An antibody Fv against the acetolactate synthase small subunit of Pyrobaculum

The surface this antibody covers on the Pyrobaculum acetolactate synthase small subunit is mainly a lysine-bearing helix, the loop after it and the final strand of the chain shown. Structures and outcomes here are all computed, and none rests on a measured affinity.

Target sequence: MWRISAILPKSLDGLGRLVAITRRAKVEVLKMTVTTNDMRTYNVVLEIRGEPDEVNWLVAKLDKLPEILSIEQINIGP

Starting Fv: VH: QVHLVQSGSELKKPGASVKVSCKASGYTLTGNDMKWVRQAPGQGLEWMGWIDPDDGETAYAQGFTGRFVFSLDTSVDTAFLEISSLKTEDTGIYYCATSPYGLSEEPGRPGTYINVWGRGTLVTVSS VL: QSVLTQPPSASGTPGQSVNISCSGSSSDIRDRAVYWYQQLPGTAPKLLIYRNNRRPSGVPDRFSGSKSDTSASLAISGLRSEDEADYYCATTDYITMVSLFGGGTKLTVL

Co-folded model of the target and the binder:
Amino acid sequence: MWRISAILPKSLDGLGRLVAITRRAKVEVLKMTVTTNDMRTYNVVLEIRGEPDEVNWLVAKLDKLPEILSIEQINIGP
Amino acid sequence: QVHLVQSGSELKKPGASVKVSCKASGYTLTGNDMKWVRQAPGQGLEWMGWIDPDDGETAYAQGFTGRFVFSLDTSVDTAFLEISSLKTEDTGIYYCATSPYGLSEEPGRPGTYINVWGRGTLVTVSS
Amino acid sequence: QSVLTQPPSASGTPGQSVNISCSGSSSDIRDRAVYWYQQLPGTAPKLLIYRNNRRPSGVPDRFSGSKSDTSASLAISGLRSEDEADYYCATTDYITMVSLFGGGTKLTVL
């Protein structure tokens, strides 16, 4: 299992693009959390199950989005 | 290990064409853009643009929208830069670069952000 | 107009700290991820800082990044002679999806 953490501007359009790309990935989304602590950005946390290559593909496609200010992936075990 | 192996130096006359190759090894190109950067002699770095290996989508920076063409052959994990109608001001070092992610193998550890550059291909255009 | 401005040169002595600035509009700095690259003489560039303040594996923690609305800064502490290089900031143009480099800063270690 993997945790992908992304920071983007507080915008539903940007969040919509993130979801659209995630929908294209061959992964199982187990949890999606969207929070804002600074009222300027969304912190989006995805917990997913998938093959390593598919997880890497998803991270690479999200990293391409111009509104993504930060992205990180963490192995969280089984 | 992730490497980008670029083709060797080129000496060309004005009006000729050149095709620089950039072969990826240690990963596949799928998902990761290949970016191209020019450095004229004694000058700074200049982003030229990128190509997406999944759909062939390209973007070219201003000044690179004419004679410069990015392409891919994903069957051999190789990206290409073709420059047509060469001018003397095209002289410089051309780099390819990509940023594949290194996935963490251990629970609780973050994955690695990897940035890889080729060594550069010197293209010299002189009459 | 998308322009990232860096001082053309900087200097320090071994053991000191130095900051290299990168100035731009709020849309170029505040609203985009900032990257920093090192280019040692005669070599390809190397990524030092990604996404404003993160270090890739293998980059020592004496390199750090920070930013405000219109300026980014690369801080180098504990200067060493091998830090003598050109340093570039970069961001991605939101419209064209293409990165933009600053003009570069030549760091001399005296």
């Amino acid at each position: 299992m993997w945790r992908i953490s992304a920071i983007l501007p507080k915008s539903l359009d940007g969040l919509g693009r993130l979801v659209a790309i995630t929908r294209r990935a061959k992964v199982e989304v187990l949890k999606m959390t969207v929070t804002t602590n600074d009222m300027r950005t969304y912190n989006v946390v995805l917990e997913i199950r998938g093959e390593p290559d598919e997880v890497n593909w998803l991270v690479a496609k999200l990293d391409k989005l111009p509104e993504i200010l930060s992205i990180e992936q963490i192995n969280i075990g089984p | 290990q992730v490497h980008l192996v670029q083709s060797g130096s080129e000496l060309k006359k004005p009006g000729a064409s050149v095709k620089v190759s950039c072969k990826a090894s240690g990963y596949t190109l799928t998902g990761n853009d290949m970016k191209w950067v020019r450095q004229a002699p004694g000058q700074g770095l200049e982003w030229m643009g990128w190509i997406d290996p999944d759909d062939g989508e390209t973007a070219y920076a201003q000044g690179f929208t004419g004679r410069f063409v990015f392409s891919l052959d994903t069957s051999v994990d190789t990206a290409f830069l073709e420059i047509s109608s060469l001018k003397t001001e095209d002289t410089g070092i051309y780099y390819c670069a990509t940023s594949p992610y290194g996935l963490s193998e251990e629970p609780g550890r973050p994955g690695t952000y990897i940035n890889v550059w080729g060594r550069g291909t010197l293209v010299t255009v002189s009459s | 107009q998308s322009v990232l401005t860096q001082p053309p040169s900087a200097s320090g002595t071994p053991g000191q700290s130095v900051n290299i600035s990168c100035s731009g509009s709020s849309s170029d700095i505040r609203d985009r991820a900032v990257y920093w690259y090192q280019q040692l003489p005669g070599t390809a560039p190397k990524l030092l800082i990604y996404r404003n303040n993160r270090r890739p594996s293998g980059v020592p923690d004496r390199f750090s990044g920070s930013k405000s609305d219109t300026s980014a800064s690369l801080a180098i502490s504990g200067l060493r002679s091998e830090d003598e290089a050109d340093y570039y900031c970069a961001t991605t143009d939101y419209i064209t999806m293409v990165s933009l480099f600053g003009g570069g800063t030549k760091l001399t270690v005296l």

Numbering runs sequentially along each chain, without an antibody scheme. At the outset, acidic residues in CDR-H1 and CDR-H2 meet target K61 and K64, CDR-H3 lies along the strand from target E72 to N75, and the light chain covers the loop around target P66. Each step makes one substitution in the reference, meaning the best design so far.

The first step is W to E at heavy position 50, in CDR-H2, where the tryptophan rests against target K64. The variant seems, by prediction, to bind about as strongly as the reference, which stays. The glutamate finds no steady partner, while heavy P110 picks up target I74. Heavy D33, D52 and E57 already pair with K64, so another acid probably has little to add.

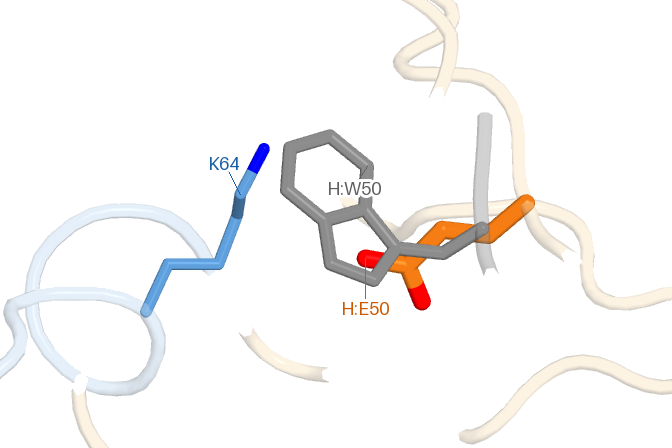
Heavy W to E at position 50 beside target K64, with the old side chain gray, the new one orange and the target blue. Dashes in these pictures mark polar contacts in a single prediction; the discussion ignores those that don't recur across predictions.

Next is M to K at light position 97, in CDR-L3, where the methionine lies against target K64 and P66. With this substitution, predicted binding improves, and the variant becomes the reference. The lysine only grazes P66; elsewhere, the heavy G31 backbone gains a hydrogen bond to target K61, and heavy P110 loses its packing against target E72. The lysine's own contacts do not explain the gain.

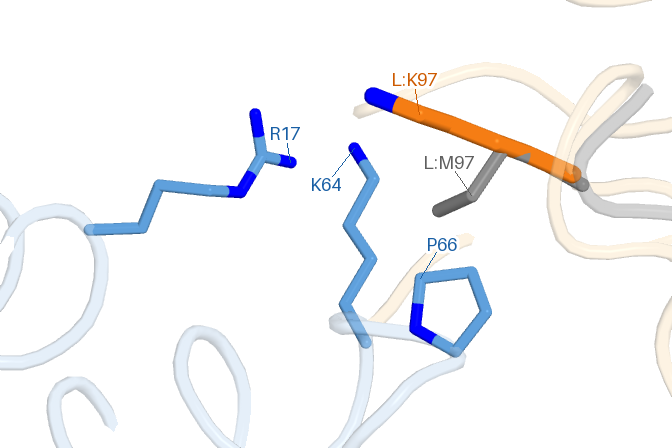
Light M to K at position 97, with target R17, K64 and P66.

In CDR-H3, P to A at heavy position 107 replaces a proline that sits against target G77. Predicted affinity is lower than for the reference. The alanine just brushes target N75 and G77, and new backbone hydrogen bonds, heavy Y101 to target N56 and heavy R109 to N75, do not compensate. The proline may help hold the loop in shape.

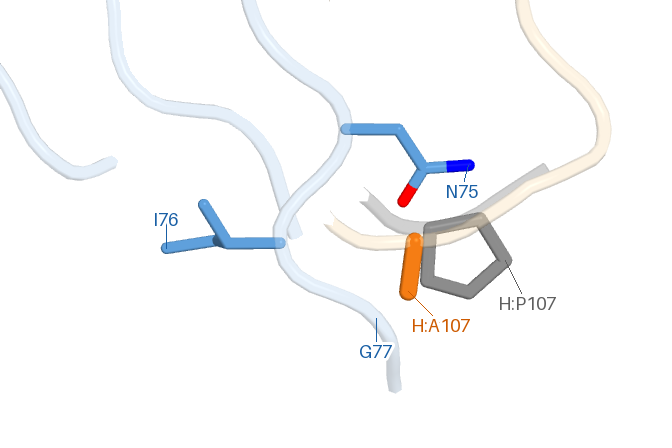
Heavy P to A at position 107, with target N75, I76 and G77.

Nearby, R to P at heavy position 109 replaces an arginine in only light contact with target Q73, I74 and N75. The prediction flags a large loss of affinity, and no reliable complex emerges. Proline restricts the backbone and removes its amide hydrogen, which plausibly disturbs the pairing of heavy G108 and G111 with the target strand.

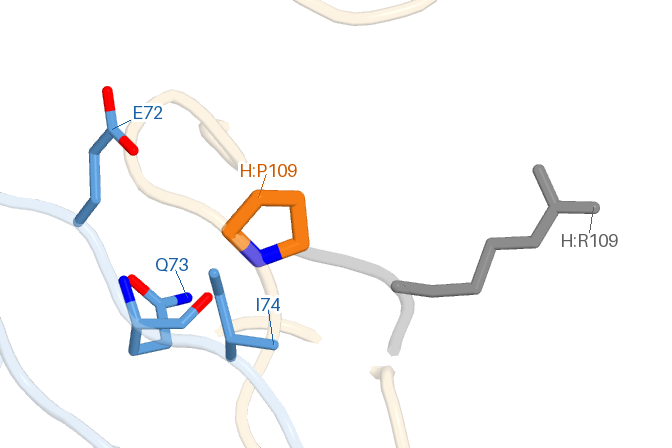
Heavy R to P at position 109, overlaid on the reference pose, with target E72, Q73 and I74.

Then comes Y to S at heavy position 113, a CDR-H3 tyrosine that only skims target D63. This variant appears to bind far less strongly in the model, which cannot place it with confidence. Serine keeps a hydroxyl but gives up the ring, so I suspect the ring supports the loop despite its slight contact with the target.

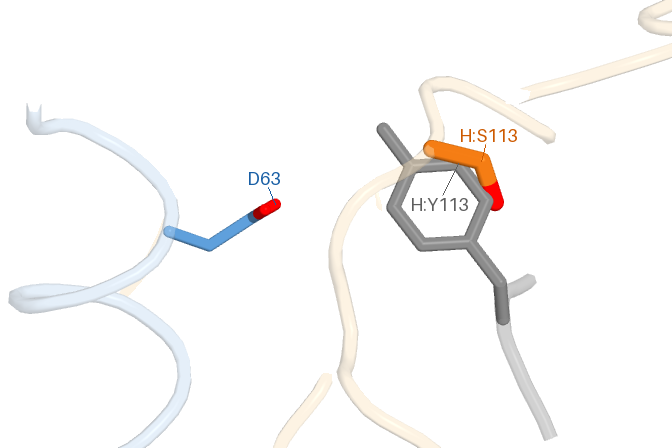
Heavy Y to S at position 113, overlaid on the reference pose, with target D63.

With P to V at heavy position 110, the outgoing proline is at the edge of contact with target Q73 and I74. Were the binder to take on valine, we would expect essentially no change in binding, so the reference stands. Valine leans on target E72 and I74, and heavy R109 gains a backbone hydrogen bond to target N75. One compact nonpolar residue apparently serves as well as the other.

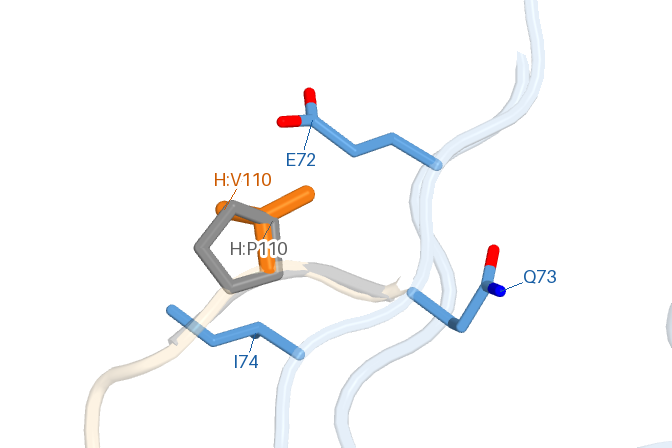
Heavy P to V at position 110, with target E72, Q73 and I74.

Back in CDR-L3, K to L at light position 97 replaces the lysine that grazes target P66. Predicted affinity is far lower, with no trustworthy binding arrangement. Greasiness alone is an unlikely cause, since methionine was accommodated. Methionine and lysine are both unbranched and flexible, and the branched leucine may fit less easily.

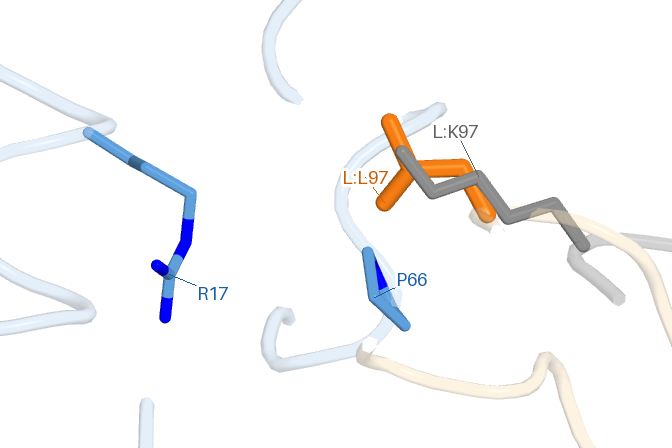
Light K to L at position 97, with target R17 and P66.

In CDR-H2, D to E at heavy position 52 lengthens an aspartate that forms salt bridges with target K61 and K64. The computed result points to a large loss of affinity, and the docking becomes uncertain. The charge is unchanged, so geometry is the likely cause: an extra methylene could carry the carboxylate past the spot where it serves both lysines.

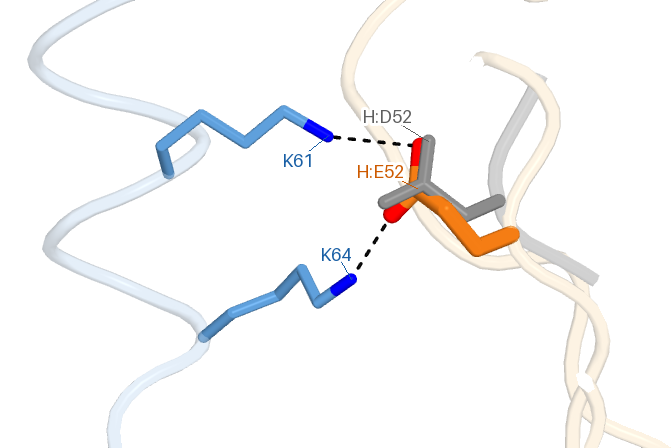
Heavy D to E at position 52, with target K61 and K64.

P to H at heavy position 110 again replaces the proline lying loosely by target Q73 and I74. Modelled binding seems far weaker than the reference's, and no dependable pose is found. Since proline and valine both work, histidine is probably too bulky or too polar for this part of the loop.

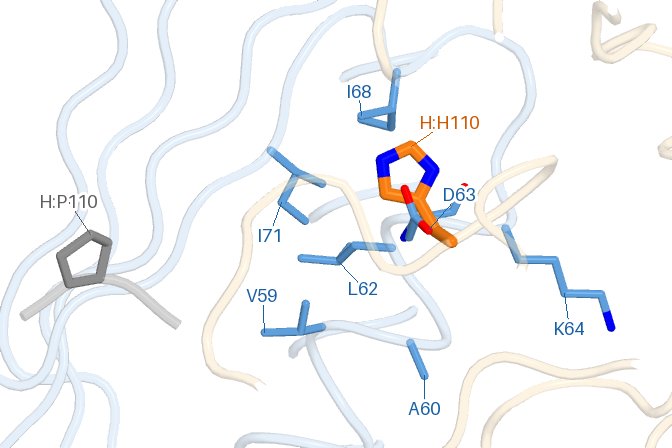
Heavy P to H at position 110, overlaid on the reference pose, with target residues including V59, D63, I68 and I71.

In CDR-L2, R to Y at light position 51 replaces a busy arginine. It forms a salt bridge with target D63, hydrogen bonds to the D63 and I68 backbone, and lies against target I68, S70 and I71. The substitution brings a predicted improvement in binding, and this becomes the reference. Tyrosine hydrogen bonds to D63 and spreads across the stretch from I68 to I71, now including L69. Heavy Y113 also bonds to D63, heavy Y101 bonds to the target Q73 backbone, and heavy P110 regains target E72, while heavy P107 leaves target G77. A ring with a polar tip likely suits this largely nonpolar patch beside an acid.

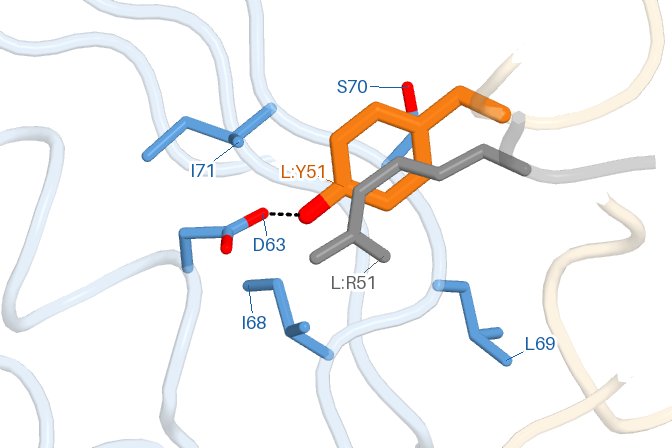
Light R to Y at position 51, with target D63 and I68 through I71.

Y to F at heavy position 113 removes the hydroxyl from a tyrosine that now both touches target D63 and hydrogen bonds to it. Predicted affinity is higher, and the substitution is carried forward. Phenylalanine lies against D63 and reaches target I71. Heavy Y101 and L103 gain contacts with target N56; Y101 trades its backbone partner at target Q73 for the side chain, and L103 leaves Q73. Taken with the serine result, this suggests the ring is what matters, and that it settles better without the hydroxyl.

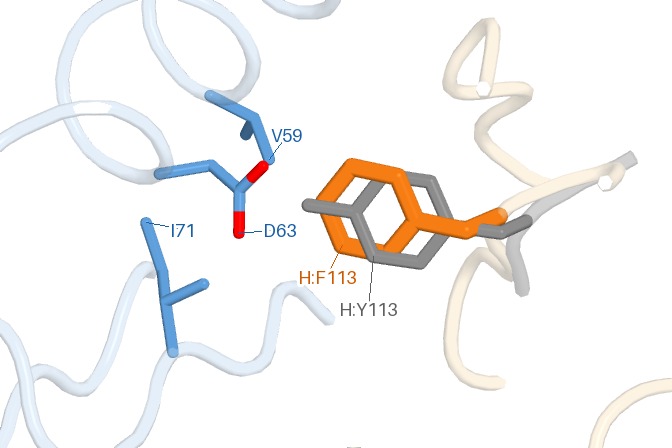
Heavy Y to F at position 113, with target V59, D63 and I71.

G to K at heavy position 102 adds a long side chain where the CDR-H3 glycine scarcely meets target N56. The prediction suggests little effect on affinity, and the reference is kept. Lysine makes the same faint contact, while light Y94 loses its hydrogen bond to target R17. The new side chain probably points toward solvent.

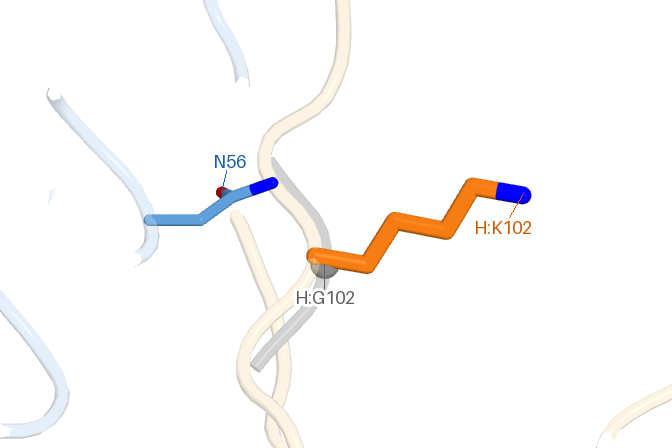
Heavy G to K at position 102, with target N56.

Next door, Y to F at heavy position 101 alters a tyrosine that rests on target N56, V59 and Q73 and hydrogen bonds to Q73. In the model, the variant seems to bind about as strongly as the reference, and it is not kept. The ring stays on V59 and Q73, and the backbone bonds to N56, while heavy L103 gives up its own bond to N56 and returns to Q73. The hydroxyl looks dispensable here, though removing it brings no benefit.

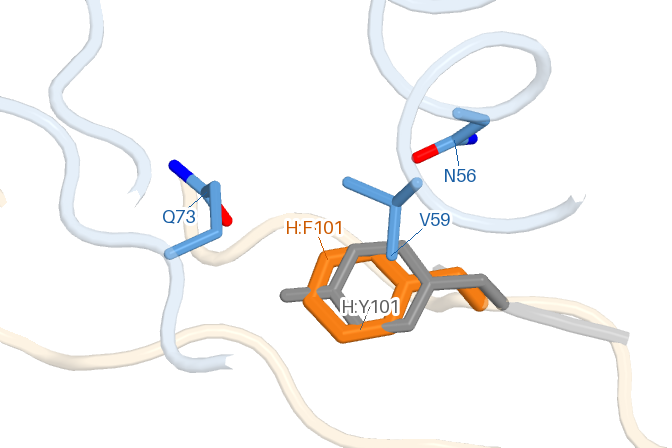
Heavy Y to F at position 101, with target N56, V59 and Q73.

G to E at heavy position 108 changes a glycine that pairs backbone to backbone with target N75. With glutamate there, predicted binding is essentially unchanged, and the reference holds. The pairing survives, although light R54 loses a hydrogen bond to target S70. A main-chain contact can presumably tolerate a side chain that has room.

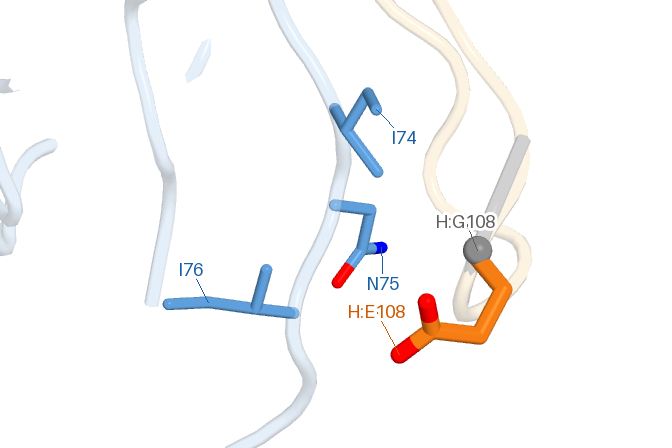
Heavy G to E at position 108, with target I74, N75 and I76.

Y to W at light position 51 enlarges the ring that bonds to target D63 and covers I68 through I71. Predicted affinity is far lower, and the model offers no convincing complex. Tryptophan lacks the hydroxyl and is broader than either tyrosine or the flexible arginine, so it may not fit the site.

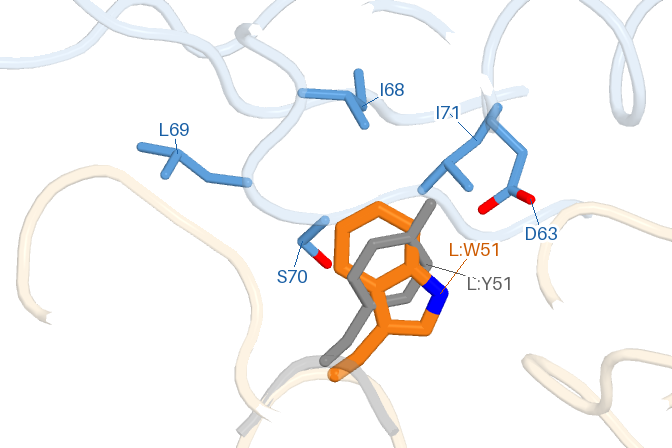
Light Y to W at position 51, overlaid on the reference pose, with target D63 and I68 through I71.

The best design therefore carries M to K at light 97, R to Y at light 51 and Y to F at heavy 113. It is predicted to bind far better than the start, though its modelled interface is only moderately certain.

Final Fv: VH: QVHLVQSGSELKKPGASVKVSCKASGYTLTGNDMKWVRQAPGQGLEWMGWIDPDDGETAYAQGFTGRFVFSLDTSVDTAFLEISSLKTEDTGIYYCATSPYGLSEEPGRPGTFINVWGRGTLVTVSS VL: QSVLTQPPSASGTPGQSVNISCSGSSSDIRDRAVYWYQQLPGTAPKLLIYYNNRRPSGVPDRFSGSKSDTSASLAISGLRSEDEADYYCATTDYITKVSLFGGGTKLTVL

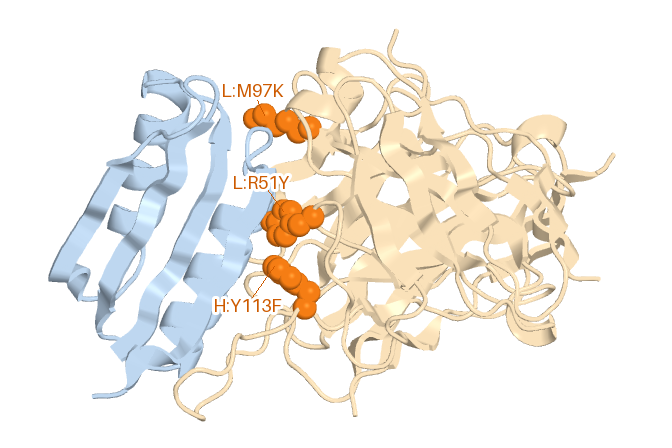
The final complex, with the target pale blue, the binder pale orange and the substituted side chains as orange spheres.

For this target, the predictions favor an acidic cluster at heavy 33, 52, 54 and 57 facing target K61 and K64, with aspartate specifically at 52. Around target D63 and I68 through I71, they favor rings of the right size: tyrosine at light 51 and phenylalanine at heavy 113. Either ring serves at heavy 101, against target V59 and Q73. They also favor a CDR-H3 backbone able to pair with target Q73 and N75, with proline at heavy 107 and a compact nonpolar residue at 110, and lysine at light 97 beside target P66. Heavy 50, 102 and 108 accept the substitutions tried, without gain. The predictions argue against glutamate at heavy 52, alanine at 107, proline at 109, histidine at 110 and serine at 113, and against tryptophan at light 51 and leucine at light 97, even though several of these replace residues that hardly contact the target.